A tyrosine on a long loop of our target, a universal stress protein from Piscirickettsiaceae, offered a binder both an aromatic ring to lean on and a hydroxyl for hydrogen bonding. Facing it was a 93-residue minibinder. Every structure and binding outcome here was computed, not measured.

The target: MHHYQTVLVAVDFSQHSDQAIARAKQLAAMYGAELHLLHVIEEPMYPVYDDISLTATPNAWFPDILESLQKAATQKLHHLAETNQIPTTACHIVTGFPKAQIVDYANQIQADLIVMGRHGMSFFDKLIGSTTDNVLHQAHCDVMTVTLDS

The starting binder: GRIVVPLVRWRRDRDSEEDVMRELDKAFEKLAAELRKRGVSERAIEIARVVVRWFFRQSYQVSPDDAFYELFAGFLIGDPGNVRPEVVKVAEQ

Predicted structure:
Amino acid sequence: MHHYQTVLVAVDFSQHSDQAIARAKQLAAMYGAELHLLHVIEEPMYPVYDDISLTATPNAWFPDILESLQKAATQKLHHLAETNQIPTTACHIVTGFPKAQIVDYANQIQADLIVMGRHGMSFFDKLIGSTTDNVLHQAHCDVMTVTLDS
Amino acid sequence: GRIVVPLVRWRRDRDSEEDVMRELDKAFEKLAAELRKRGVSERAIEIARVVVRWFFRQSYQVSPDDAFYELFAGFLIGDPGNVRPEVVKVAEQ
């Protein structure tokens, strides 16, 4: 019986995502599956006002800040992958909204399982919306949430 | 003028995001009170809060586990309707 071939882990560098990686490694070993890591640098949601001069983004004022965050996230994700014997070619970092980016990347690599920490349950609760429902439907893969035991 | 205020300090392997976010919110509200005294609008303060909270969350997530970090926020205040956050991360052990 062939269960999983490509497993994607959504990583937010919490203890919850550490547990998700550990569980995904067990599954990957059991089924001989490829393991991929994704971290999403979440974009802020700004309020929209009639006076656009009050709208601010970090990139508008601090263009190097986002680049610096991307560099730090990449270094941390690659270190985490190395510690878990995962090649850096299986690491991916994107900027955007986590729920959309996780599903988009899972589709791109044809993942048949997404693994995330328990805080991802709140993430999926917030996926209930017309646009997000469409993206999740197009993913066509299983999702596993991993809890901390304490 | 320019205001530069420390908001929160953390160490990833000792301080949970929830606890440090709570401290950040307390520190920001003290800053917000000062901004109001200087005539900054509630809309500008709300935008600053979003930016500061966003930058903190990203900084916390990517910070090394074994180093102290401290988040500062700076603001340029000259036009009452225009407060621009200037977030500066500093410090390591």

That tyrosine, Tyr46, lay against Val50 and Val51 on the binder's second helix. The helix ran from the target's Tyr49, past its hydrophobic Ile65 and Leu69, to its Lys76. Each round changed the best binder so far, which we'll call the reference.

## Round 1: Positions 47, 51 and 63

With isoleucine 47 to leucine, valine 51 to tyrosine and serine 63 to aspartate, predicted binding seemed weaker than for the reference. The original residues had touched the target's Tyr49, Tyr46 and Lys76, respectively. The variant could not be placed reliably, so its contacts offered no explanation.

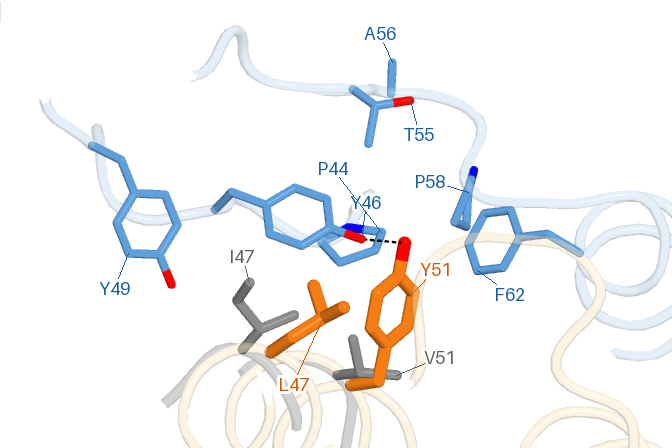
Valine 51 to tyrosine and isoleucine 47 to leucine, old side chains gray and new orange, with target residues including Tyr46 and Tyr49 in blue. The close-ups each come from a single predicted structure, whose polar contacts are dashed; some don't hold up in repeat predictions, and the text doesn't count them.

## Round 2: Positions 46, 47 and 83

For glutamate 46 to aspartate, isoleucine 47 to leucine and valine 83 to isoleucine, the model expected binding to fall. The aspartate hydrogen-bonded to the target's Tyr49, while the leucine left that ring for Tyr46 and Ala56. Losses elsewhere, including binder Ser63's backbone hydrogen bond to target Lys76, may have outweighed the gains.

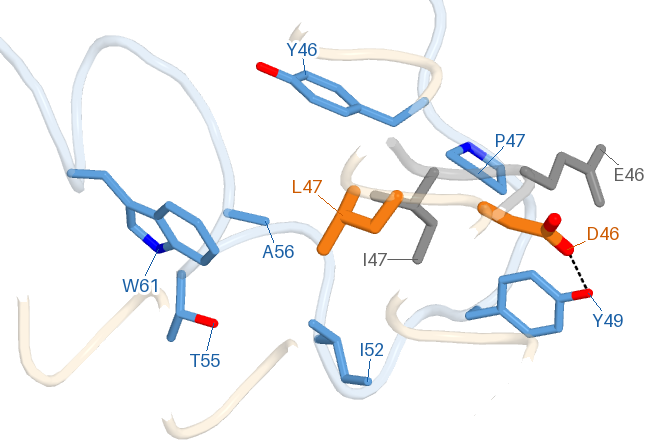
Isoleucine 47 to leucine and glutamate 46 to aspartate, near the target's Tyr46, Tyr49 and Ala56.

## Round 3: Positions 47, 63 and 85

After isoleucine 47 to valine, serine 63 to asparagine and proline 85 to histidine, computed affinity turned out lower. The valine still reached the target's Tyr49, but the binder shifted. Positions 63 and 85 let go of the target's Lys76 and Trp61, a plausible source of the decline.

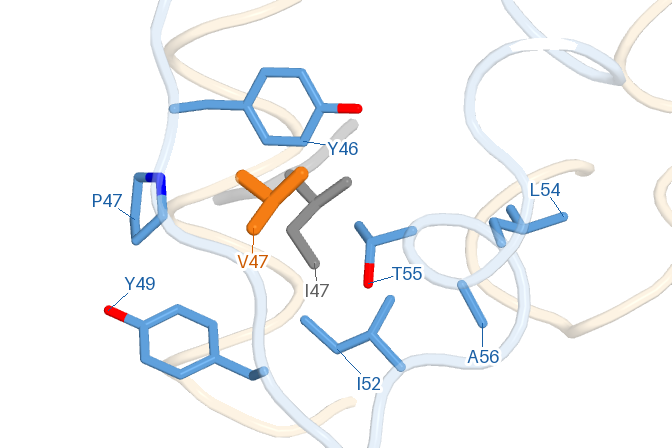
Isoleucine 47 to valine, beside the target's Tyr49 and Ile52.

## Round 4: Positions 43, 55 and 67

With arginine 43 to lysine, phenylalanine 55 to leucine and alanine 67 to glutamate, predicted binding seemed stronger, and this became the reference. Lysine lay against the target's Tyr49, as arginine had. The smaller leucine kept target Ile65 but lost Leu69, and loop position 67 made no lasting contact. These contacts did not explain the gain.

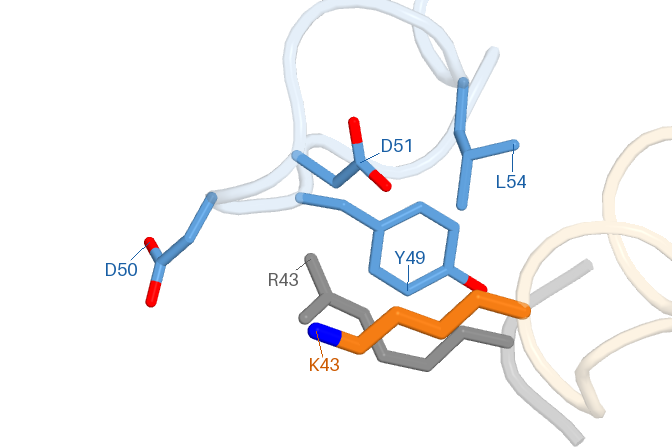
Arginine 43 to lysine, near the target's Tyr49, Asp50 and Asp51.

## Round 5: Positions 43 and 86

For lysine 43 to glutamine and glutamate 86 to glutamine, the model expected binding to drop. Both changes removed a charge. Position 43 stayed on the target's Tyr49, while 86 lost a glancing contact with its Phe62. The binder also moved, separating its Ser63 from target Lys76, which perhaps mattered more.

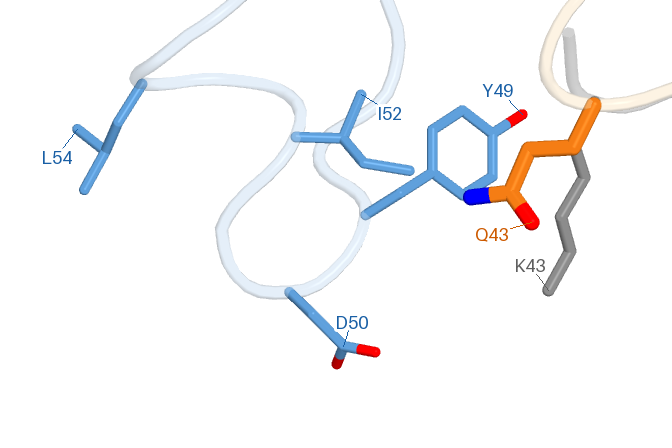
Lysine 43 to glutamine, beside the target's Tyr49 and Asp50.

## Round 6: Positions 43 and 58

Following lysine 43 to tyrosine and glutamine 58 to histidine, modelled affinity turned out far lower. Rings replaced flexible side chains that had rested on the target's Tyr49 and Leu69. They may have fitted poorly, but no trustworthy arrangement of the complex emerged to tell us.

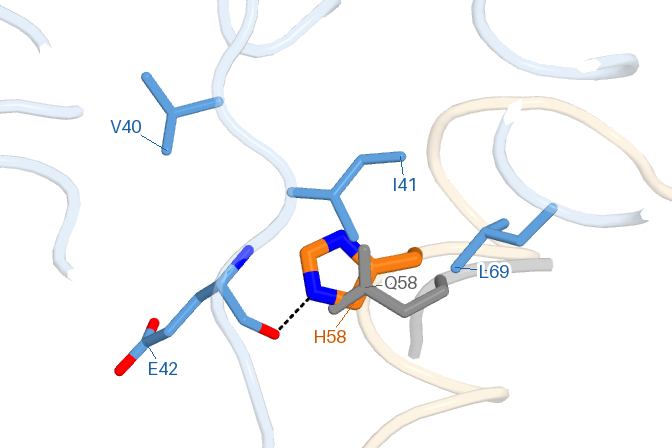
Glutamine 58 to histidine, near the target's Ile41, Glu42 and Leu69.

## Round 7: Positions 48 and 55

With alanine 48 to serine and leucine 55 to valine, predicted binding seemed weaker. Position 48 stayed out of contact, and valine still touched the target's Ile65. Both new residues suit helices less well, which might explain why the binder shifted and its Ile47 left the target's Trp61.

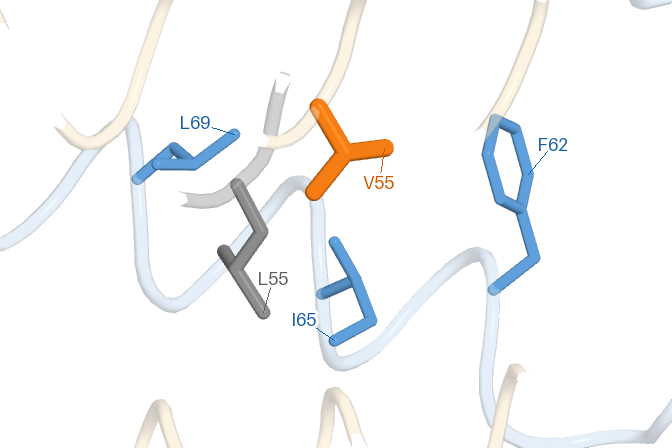
Leucine 55 to valine, with the target's Phe62, Ile65 and Leu69.

## Round 8: Positions 51 and 61

For valine 51 to aspartate and glutamine 61 to isoleucine, the model expected binding to rise, and both were carried forward. Valine had simply nestled against the target's Tyr46, Trp61 and Phe62. Aspartate gave up Phe62 but added a hydrogen bond to Tyr46, apparently a welcome polar partner. Position 61 held target Lys76 through its backbone, as before. Either change could have supplied the gain.

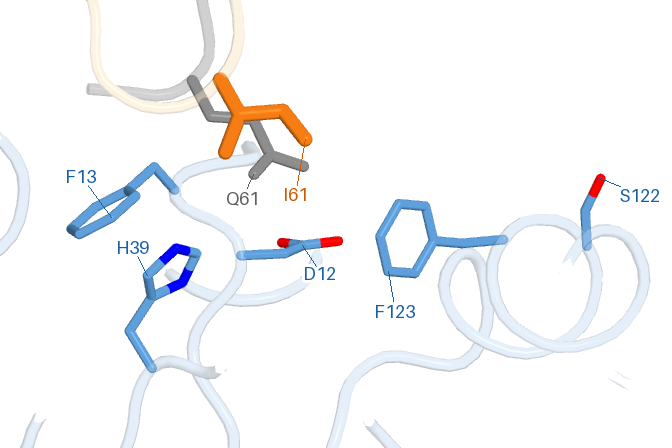
Glutamine 61 to isoleucine, near the target's Phe13, His39 and Phe123.

## Round 9: Positions 43 and 55

After lysine 43 to arginine and leucine 55 to phenylalanine, computed affinity turned out much lower. These were the starting residues again, and arginine kept the target's Tyr49. In the current reference, leucine touched both Ile65 and Leu69 of the target; phenylalanine kept only Ile65. The binder shifted, perhaps to accommodate the ring, and its Pro85 left target Trp61.

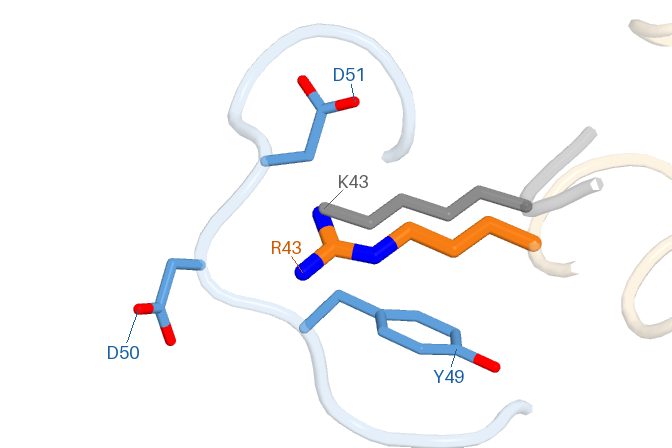
Lysine 43 to arginine, near the target's Tyr49, Asp50 and Asp51.

## Round 10: Positions 51 and 52

With aspartate 51 to glutamine and valine 52 to isoleucine, predicted binding seemed far weaker. Glutamine preserved the hydrogen bond to the target's Tyr46, and position 52 remained out of contact. But the binder moved, and its Gln51 and Pro85 both lost target Trp61. The longer side chain may have been unable to satisfy both rings.

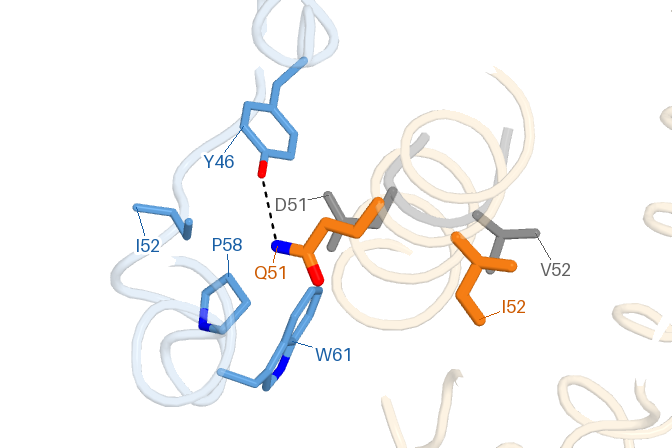
Aspartate 51 to glutamine and valine 52 to isoleucine, with the target's Tyr46 and Trp61.

## Round 11: Positions 43 and 55

For lysine 43 to arginine and leucine 55 to methionine, the model expected binding to fall sharply. That was despite a new salt bridge from arginine to the target's Asp51. Methionine, like phenylalanine, kept target Ile65 and lost Leu69. Leucine's shape may have fitted best, though arginine accompanied both replacements and could also have been responsible.

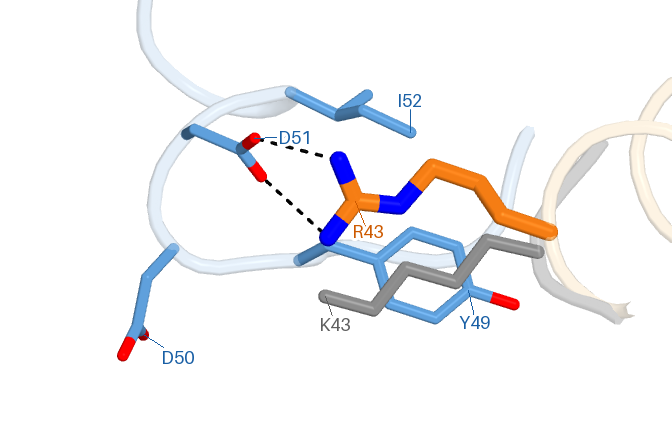
Lysine 43 to arginine, with the target's Tyr49, Asp51 and Ile52.

## Round 12: Positions 51, 61 and 79

Following aspartate 51 to asparagine, isoleucine 61 to lysine and aspartate 79 to asparagine, modelled affinity turned out far lower. The new lysine formed a salt bridge with the target's Glu42, but the binder shifted. Its Asn51 only grazed target Tyr46, and its Lys43 left target Tyr49. Position 79 made no stable contact.

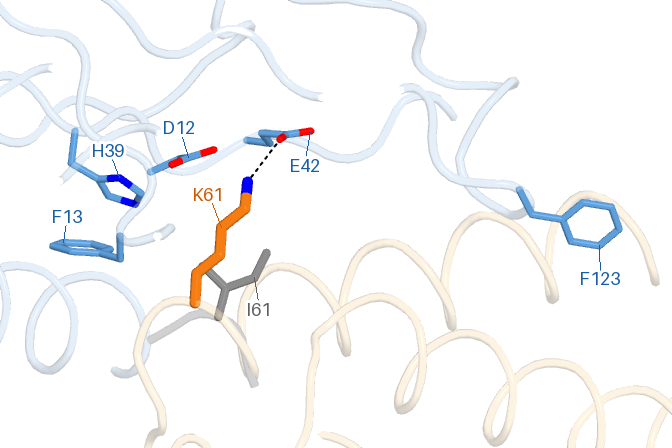
Isoleucine 61 to lysine, near the target's Phe13, His39 and Glu42.

## Round 13: Positions 51 and 76

With aspartate 51 to asparagine and leucine 76 to lysine, predicted binding seemed stronger, giving a new reference. This time asparagine, similar in size to aspartate but neutral, kept the hydrogen bond to the target's Tyr46 and the contact with its Trp61. Shedding a charge beside those rings may have helped, though the binder's Lys76, on a strand and out of contact, could have contributed indirectly.

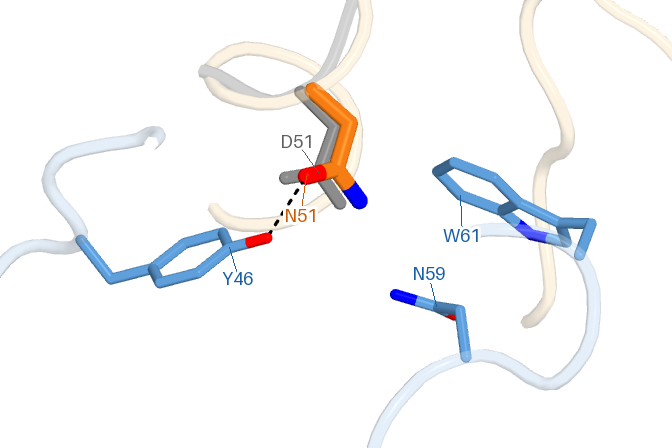
Aspartate 51 to asparagine, with the target's Tyr46, Asn59 and Trp61.

## Round 14: Positions 23 and 61

For glutamate 23 to arginine and isoleucine 61 to lysine, the model expected binding to drop steeply. Position 23, on the first helix, stayed clear of the target. Lysine again paired with target Glu42, and again the hydrogen bond to target Tyr46 and binder Lys43's contact with target Tyr49 disappeared. The repetition suggested that this salt bridge came at the expense of contacts farther along the helix.

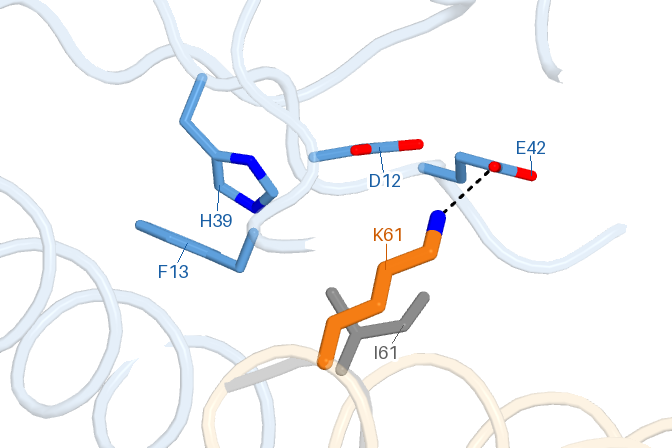
Isoleucine 61 to lysine, with the target's Asp12, Phe13, His39 and Glu42.

## Round 15: Positions 17, 84 and 85

After glutamate 17 to glutamine, arginine 84 to isoleucine and proline 85 to valine, computed affinity turned out much lower. The arginine and proline, on the binder's third strand, had both rested on the target's Trp61; afterward, only position 85 did. Arginine's flat, charged end suits an aromatic ring, so losing it may have been costly. Position 17 lay outside the interface.

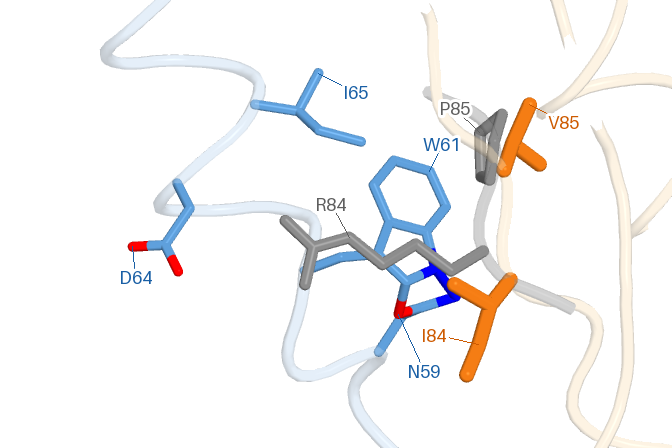
Proline 85 to valine and arginine 84 to isoleucine, near the target's Trp61 and Ile65.

## Round 16: Positions 19, 63 and 72

With aspartate 19 to glutamate, serine 63 to glutamine and phenylalanine 72 to arginine, predicted binding seemed stronger, and all three were kept. Glutamine retained the loop's backbone hydrogen bond to the target's Lys76, and the binder's Asp65 regained a salt bridge with that lysine. This may have helped, but no single change could be credited, and positions 19 and 72 made no lasting contact.

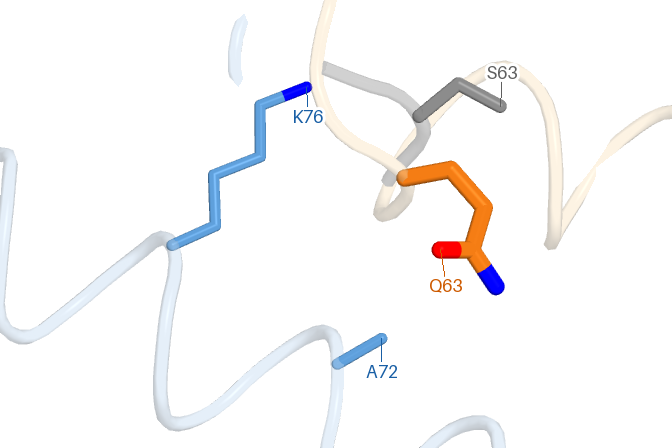
Serine 63 to glutamine, beside the target's Ala72 and Lys76.

## What the target wanted

That last reference was the best overall, predicted to bind far better than the start: GRIVVPLVRWRRDRDSEEEVMRELDKAFEKLAAELRKRGVSEKAIEIARVNVRWLFRQSYIVQPDDEFYELRAGFKIGDPGNVRPEVVKVAEQ

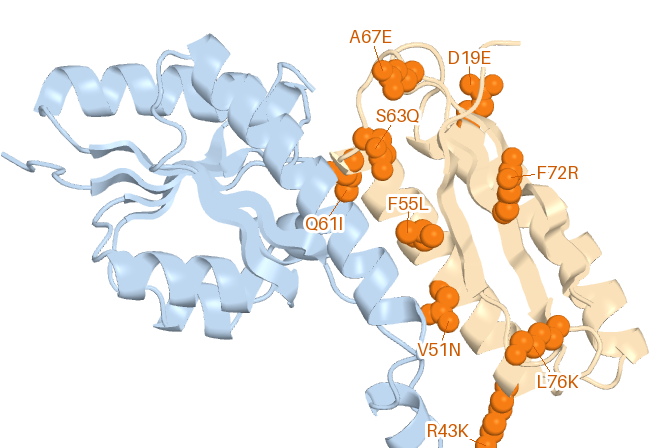
The whole final complex, target pale blue and binder pale orange, with side chains that differ from the start as orange spheres.

The predictions favored a hydrophobic face on the binder's second helix: Ile47 and Val50 against target Tyr46, Trp54 and Leu55 against target Ile65 and Leu69, and Val62 against target Ala72 and Ala73. They also favored a short polar side chain at position 51, able to hydrogen-bond to target Tyr46 while touching target Trp61.

Around that core, the preferred binder set Lys43 on the target's Tyr49, and Arg84 and Pro85 on the target's Trp61. Binder Trp54 and Gln58 hydrogen-bonded to the backbone of target Glu42, while binder Asp65 and the backbone at 61 and 63 held target Lys76.

Since changes always came in groups, the cautions remained inferences. The predictions went against binders with lysine at 61, glutamine or tyrosine at 51, or replacements for Lys43, Ile47, Leu55 or Pro85. Above all, they favored keeping hold of the target's aromatic rings over adding a salt bridge at their expense.